# Fitting a helical minibinder to a Bacillota prophage protein

This site on a prophage protein from Bacillota posed a problem of mixed chemistry. Aromatic and aliphatic side chains lay beside charged loops, so a binder had to cover a greasy surface without leaving buried charges unpaired. All structures and binding outcomes described here were computed, and none was measured in an assay.

Target sequence: MRSSISARNISTAFVPNQTDNLIIQNLLPYEGTPLAIVKFKEICNDLSDYAYWFMLSTLWVSYSGFSELELWKELFSSNRGNKSISLMKPDELSALKKLPNKLTVYRAHRENELDWIAYTLDKKIAERFARERGSSEVTTYKVKKSDVLAYFTRRGEQEIIIIDNKKVKRRE

Starting binder sequence: MTEEERRLERELGRLLLRTIVLGYAKAANAEASGSQTVEEAGIEKFRKIDRVDRELAKVPRERF

Modelled complex:
């Protein structure tokens, strides 16, 4: 995957591996359900580092729901290699690098929400989520780009992931 | 999110995962063979992943 990697929007950490492919196939019956990430936890130790991060991000962005947040945080916090270049697609990583060092992000909190990891850079997107959740509250936060774990753009939500919500500063 | 939107999200997510599996297989075959033609077929599968992502982005997500 040498000269064509950027054309495929694929990380330079990608190394073709049939073993990864066979392991990933075990996820097919569970896709779109809360069980997908539980199954991923069961099989992820056998994956290459690239496949681990690529599949983790794929499952996250294709999942709708609020289940298993502590498991998601554990998996995102892994010390496995290649995280910085494998968790995001190349165009997402490039977009993150172009952001300013200090960011304003937004979240439409659920009622009585105790923990969260996802924010958006786009206030209008947060306002849409608030309406869909029956919530009027969109909270503004200031964050350092250096504290951002991932910037996912593939769902069109300008999503910022920060695992430790103590690293964000609420603003009025 | 409507029940129809949830169903569509599931279907597109499944298509995404299946397309990733195919792309991985094609990439592994291209690396093993050194074939330019097999490599080009692998590139097309990864481009399909991006197209499926764009379709998935049209469905509202509740996760956020």
């Amino acid at each position: 995957m040498r000269s064509s990697i950027s054309a495929r929007n694929i990380s330079t950490a990608f190394v073709p591996n049939q073993t990864d492919n066979l392991i990933i196939q075990n996820l097919l019956p569970y896709e779109g359900t809360p069980l997908a990430i539980v199954k991923f936890k069961e099989i992820c130790n056998d994956l290459s580092d690239y496949a681990y991060w690529f599949m983790l991000s794929t499952l996250w962005v294709s999942y709708s729901g609020f289940s298993e947040l502590e498991l998601w945080k554990e998996l995102f916090s892994s010390n496995r290699g290649n995280k910085s270049i494998s968790l995001m697609k190349p165009d997402e990583l490039s977009a993150l690098k172009k952001l300013p060092n200090k960011l304003t992000v937004y979240r439409a909190h659920r009622e009585n929400e105790l923990d969260w990891i996802a924010y958006t850079l786009d206030k209008k997107i947060a306002e849409r989520f608030a309406r869909e959740r029956g919530s009027s509250e969109v909270t503004t936060y200031k964050v350092k780009k250096s504290d951002v774990l991932a910037y996912f753009t593939r769902r069109g939500e300008q999503e910022i992931i920060i695992i430790d919500n103590k690293k964000v500063k609420r603003r009025e | 999110m409507t029940e129809e939107e949830r169903r569509l999200e599931r279907e597109l997510g499944r298509l995404l995962l299946r397309t990733i599996v195919l792309g991985y297989a094609k990439a592994a075959n291209a690396e093993a063979s050194g074939s330019q033609t097999v490599e080009e077929a692998g590139i097309e599968k990864f481009r399909k992943i991006d197209r499926v992502d764009r379709e998935l982005a049209k469905v509202p997500r509740e996760r956020f």

The 64-residue binder had two helices and a C-terminal tail. Each variant was made from, and compared with, the best design so far, called the parent.

## The helical faces and the tail

L16Q/L56Q/P60L changed both helices and the tail. Binder L16 had rested on target T58, L56 on target S62 and R155, and P60 had grazed target E132 and R155. Computed binding went down. The variant could not be placed reliably, but making the leucine contacts polar plausibly cost hydrophobic packing.

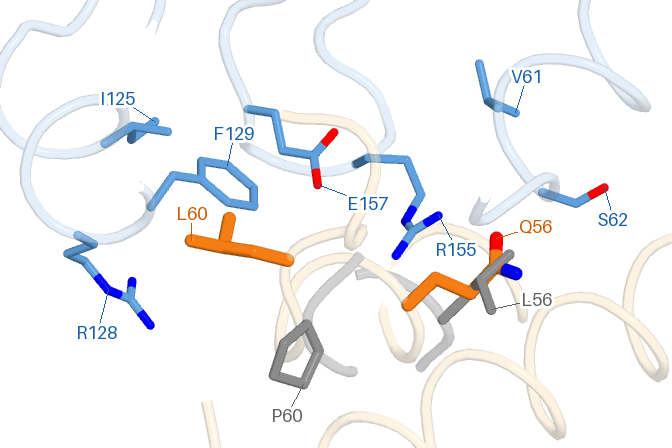
L56Q and P60L near target V61, S62, F129 and R155, with old side chains gray, new ones orange and target residues blue. The close-ups each come from a single predicted structure, whose polar contacts are dashed; a bond that most other predictions lack is treated as absent in the text.

In R10N/D53E, the binder's R10 had skimmed target E31 and G32, while D53 had paired with target K89 and leaned on R154. Predicted binding was about the same, and the parent stayed. Binder N10 remained peripheral, and E53 formed salt bridges with both target K89 and R154. Packing lost around binder Y24, A27 and A28 may have offset the added pairing.

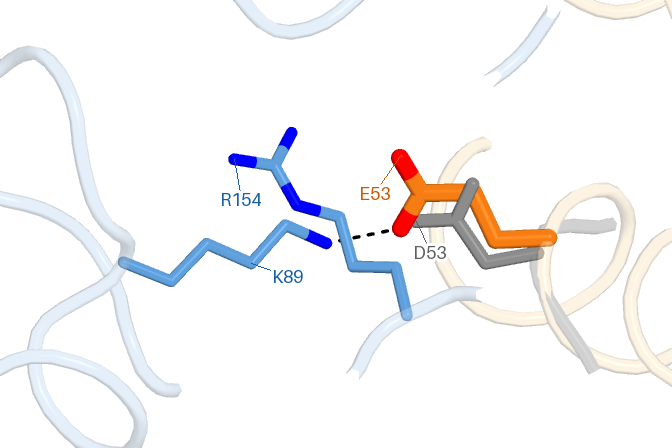
D53E beside target K89 and R154.

A57N/R63T replaced an alanine lying against target R155 and an arginine that contacted target W60, Y63 and G65. The calculation disfavored it and gave no dependable structure. Threonine may have been too short to hold the arginine's contacts, though either substitution could have been responsible.

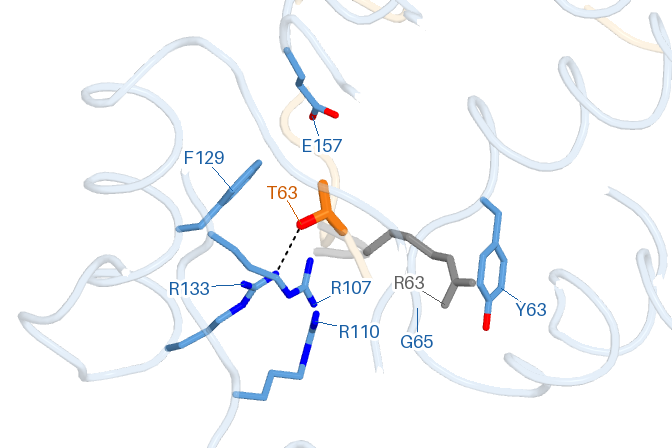
R63T among target Y63, G65, R107 and R133.

A25L/L56Y/R61E altered binder A25, at the fringe of target Q18 and N21, and L56, on target S62 and R155. It also replaced R61, which had formed salt bridges with target E157 and E159 and hydrogen bonds to the target backbone at W60 and V61. The predicted loss was large. No trustworthy complex emerged, but a carboxylate facing those glutamates would probably have been repelled.

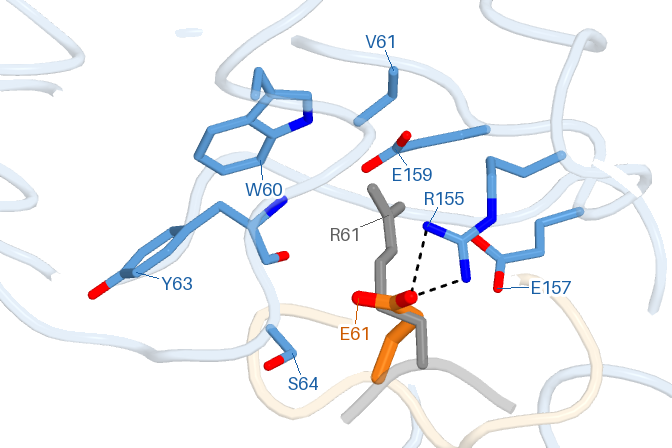
R61E with target W60, V61, R155, E157 and E159.

E9D shortened the binder acid that had paired with target R155. This alone was predicted to diminish binding. The new geometry was unresolved; since the charge was unchanged, reduced reach or aspartate's poorer helix propensity may have mattered in this parent.

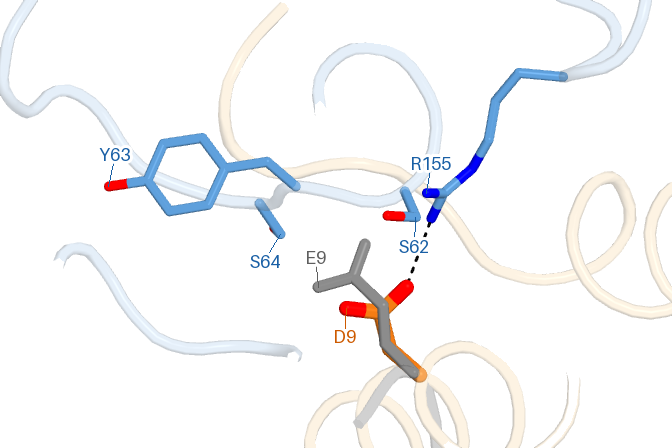
E9D near target S62, Y63, S64 and R155.

R14H/A28M fell on the first helix, where R14 had brushed target E31 and A28 had sat against target Q18. Computed binding fell, with no reliable placement to inspect. Methionine might have crowded the alanine's space, but its effect could not be separated from the histidine's.

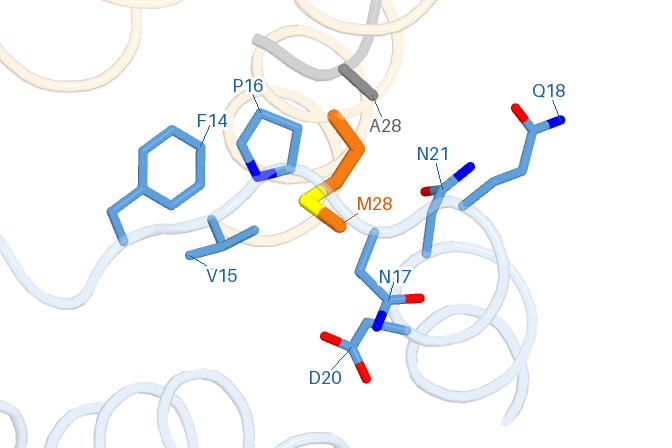
A28M beside target P16, N17, Q18 and N21.

Y24Q/I43L/E62P replaced a tyrosine nestled among target F14, D20, N21, I24 and Y50, an isoleucine on target R8, and a glutamate whose backbone bonded to target S64 and R133. It was strongly disfavored by the calculation. Its contacts remained uncertain, though losing the broad ring and constraining the tail with proline were both plausible costs.

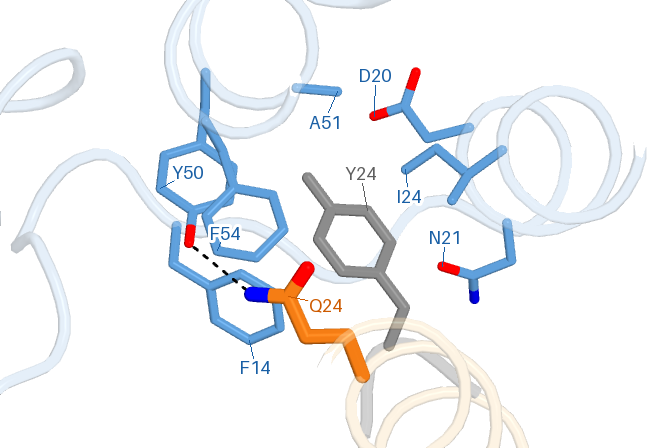
Y24Q among target F14, D20, N21, I24 and Y50.

Before L17P/R61E/F64L, binder L17 had touched target L27, L28, E31 and M55, R61 had paired with target E157 and E159, and F64 had lain against target R107, A118 and F129. Predicted binding dropped steeply, and no convincing arrangement was found. Proline probably disrupted the first helix. The charge reversal had now appeared in two large predicted losses, although never alone.

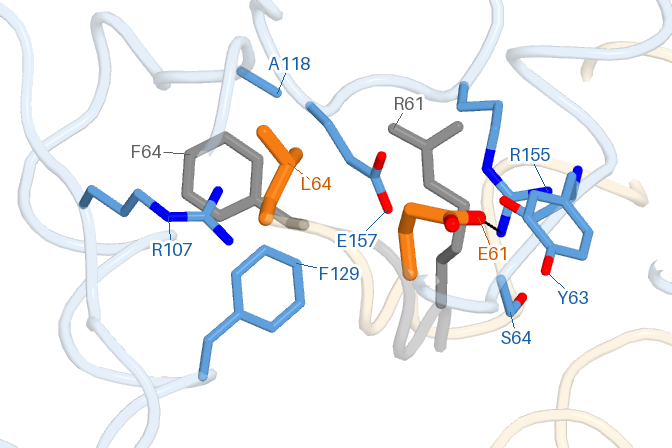
F64L and R61E with target R107, A118, F129 and E157.

F46I/D50G changed the second helix, where F46 had covered target I10 and F14 and D50 had paired with target K89. The result was a predicted loss. The model was too uncertain to read, but glycine could not keep the salt bridge and tends to loosen helices, while isoleucine offered less surface than the ring.

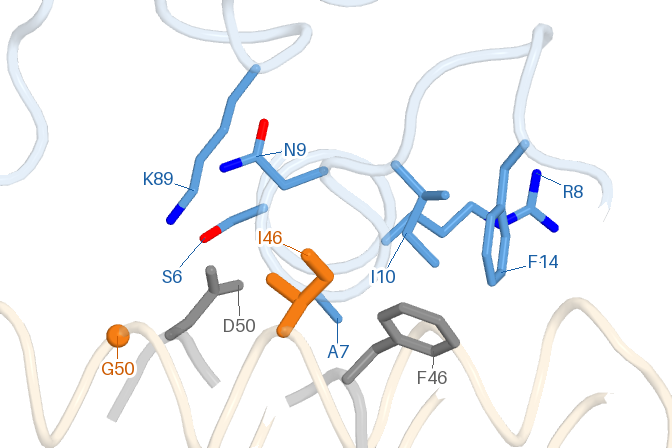
F46I and D50G near target R8, I10, F14 and K89.

I43Q/A57Y exchanged binder residues that had rested against target R8 and R155, respectively. The calculation disfavored the pair without settling on a structure. Lost nonpolar contact or crowding by tyrosine could have accounted for it. The starting design remained the parent.

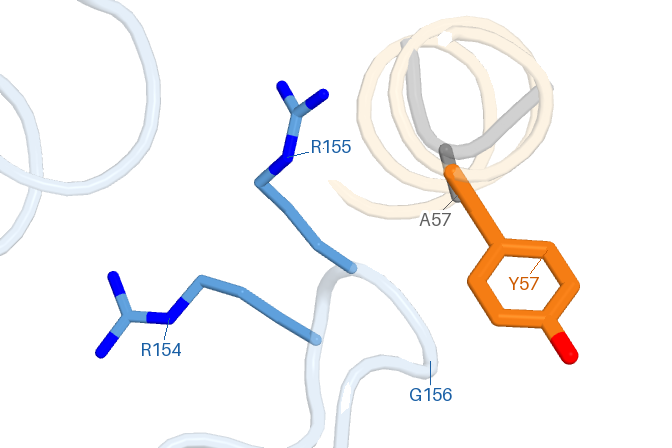
A57Y beside target R154, R155 and G156.

## The central hydrophobic surface and its flanks

E9D/I20A/D53E combined changes to the acids facing target R155 and K89 with trimming of an isoleucine that had contacted target F54, M55 and T58. Computed binding went up, and this variant became the parent. Both acids kept their partners, and binder D9 added a hydrogen bond to target S64. Binder A20 touched only target F54. Nearby, binder L16 shifted to target S62, L17 reached target L59, and R18 paired with target E31.

Because E9D alone had been disfavored and D53E had belonged to a neutral variant, context evidently mattered. The smaller alanine may have let the helix settle differently, but I20A was never tested by itself.

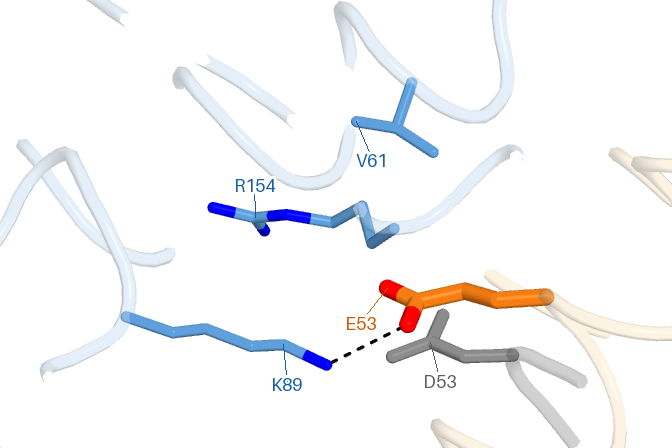
D53E with target V61, K89 and R154.

L17F/F64Q started from this rearranged complex, where binder L17 touched target E31 and L59, and F64 lay among target W60, Y63, F66, S67, L69 and W72. The pair was predicted to boost binding and was carried forward. Binder F17 spread across target L27, L28, E31, M55 and L59, while the Q64 backbone bonded to target R110. Fuller coverage of the hydrophobic patch was a reasonable explanation, although the tail substitution could also have contributed.

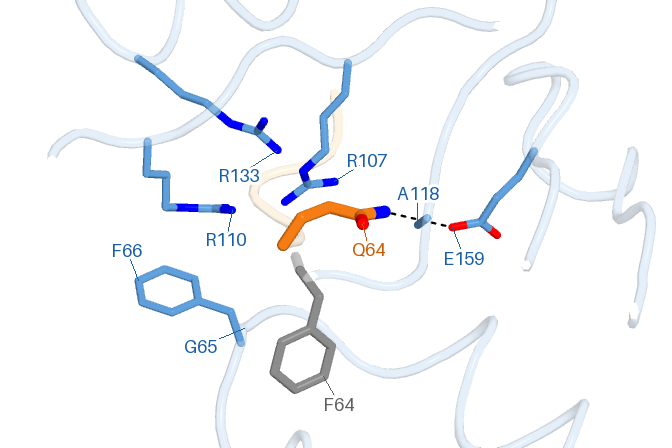
F64Q near target F66, R107, R110 and R133.

## Around the target's F14 and P16 loop

E31V replaced the binder's own E31, which had only grazed target P16. A large predicted gain followed, and the substitution was kept. Valine sat against the proline ring, binder V38 gained contact with target F14 and P16, and binder K45 reached target F14, although binder Y24 and A28 gave up some packing. A compact nonpolar group probably suited this loop better than a carboxylate, which is costly to strip of water.

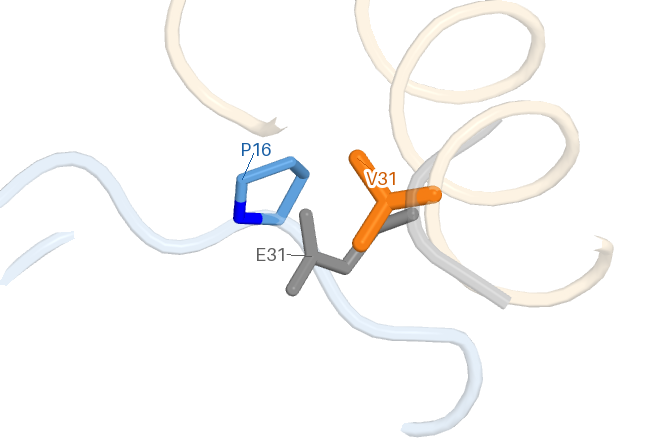
Binder E31V beside target P16.

K45M changed a lysine that by then lay against target F14 and F54. The calculation favored it, making it the new parent. Methionine touched the same rings, and binder A28 regained target Q18. The likely advantage was that methionine kept a long, flexible chain against the aromatics without bringing a charge along.

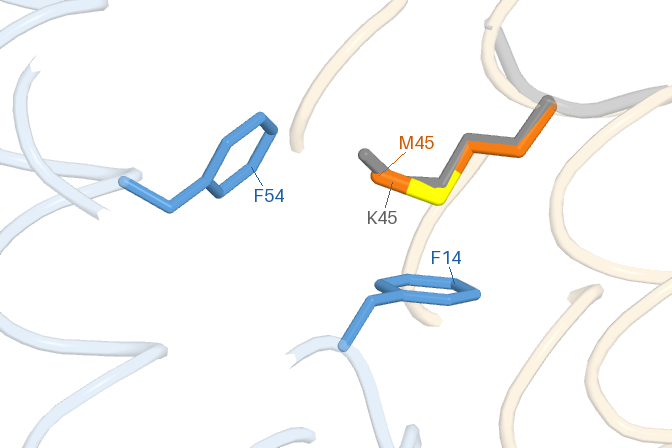
K45M with target F14 and F54.

## The rim and the C-terminus

R14Y replaced a binder arginine resting on target E31 and G32. Computed binding was essentially unchanged, so the parent was retained. Tyrosine kept the same neighbors, and binder L16 picked up target V61. This edge position apparently accommodated either side chain.

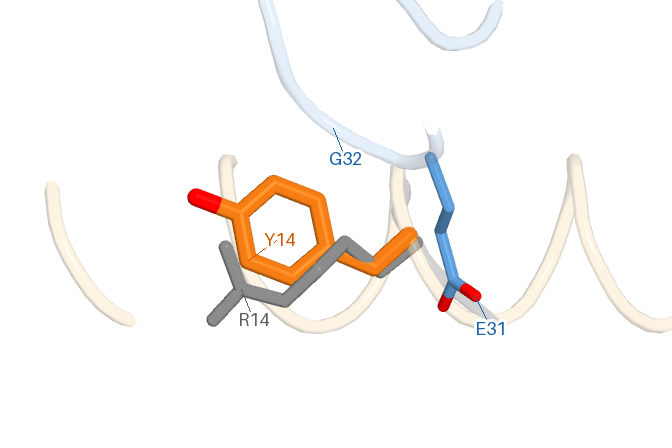
R14Y beside target E31 and G32.

In E39L/I43V/Q64F, binder E39 had hydrogen-bonded to target S4 and I43 had leaned on target R8. Binder Q64 had touched target W60, its backbone bonding to target R107 and R110. Predicted binding held level, and the substitutions were not adopted. Binder L39 met target A7, V43 met target I10, and F64 lay against a patch including target A118, Y119 and F129. Binder A32 and F46 lost some packing, so gains and losses may have cancelled.

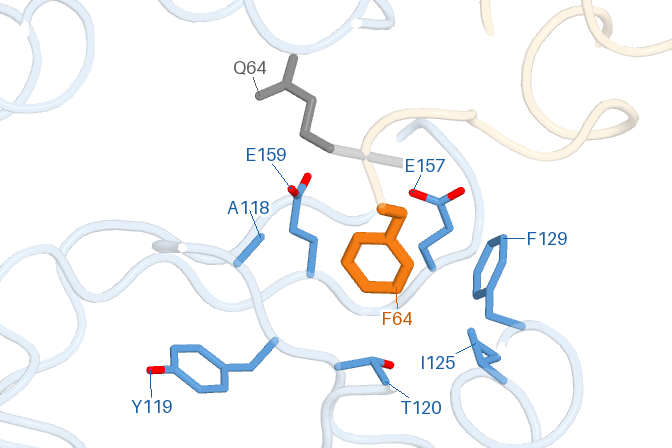
Q64F among target A118, Y119, T120, F129, E157 and E159.

## What the target asked of a binder

The best design carried E9D/L17F/I20A/E31V/K45M/D53E/F64Q. It was predicted to bind far better than the start, and its interface was modelled with confidence.

Final binder sequence: MTEEERRLDRELGRLLFRTAVLGYAKAANAVASGSQTVEEAGIEMFRKIDRVERELAKVPRERQ

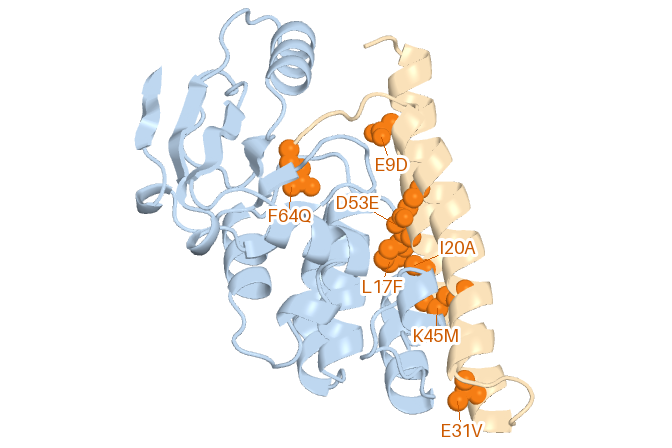
The final complex, with the target pale blue, the binder pale orange and side chains that differ from the start as orange spheres.

The predictions most clearly favored uncharged, nonpolar side chains against target P16, F14 and F54, supplied by valine at binder position 31 and methionine at 45. Binder Y24 and F46 added aromatic surface nearby. The favored design also set a broad ring at position 17 over target M55 and L59 and a small residue at 20 against target F54, though the evidence for these four positions came from combined substitutions.

Around this core, the favored arrangement matched charges: binder acids at 9, 50 and 53 faced target R155 and K89, binder R18 faced target E31, and binder R61 faced target E157 and E159. Binder positions 14 and 64 appeared more permissive. The calculations argued against variants that reversed the charge at 61, put proline or glycine into the contact helices, or made the packing residues at 16, 24 and 56 polar.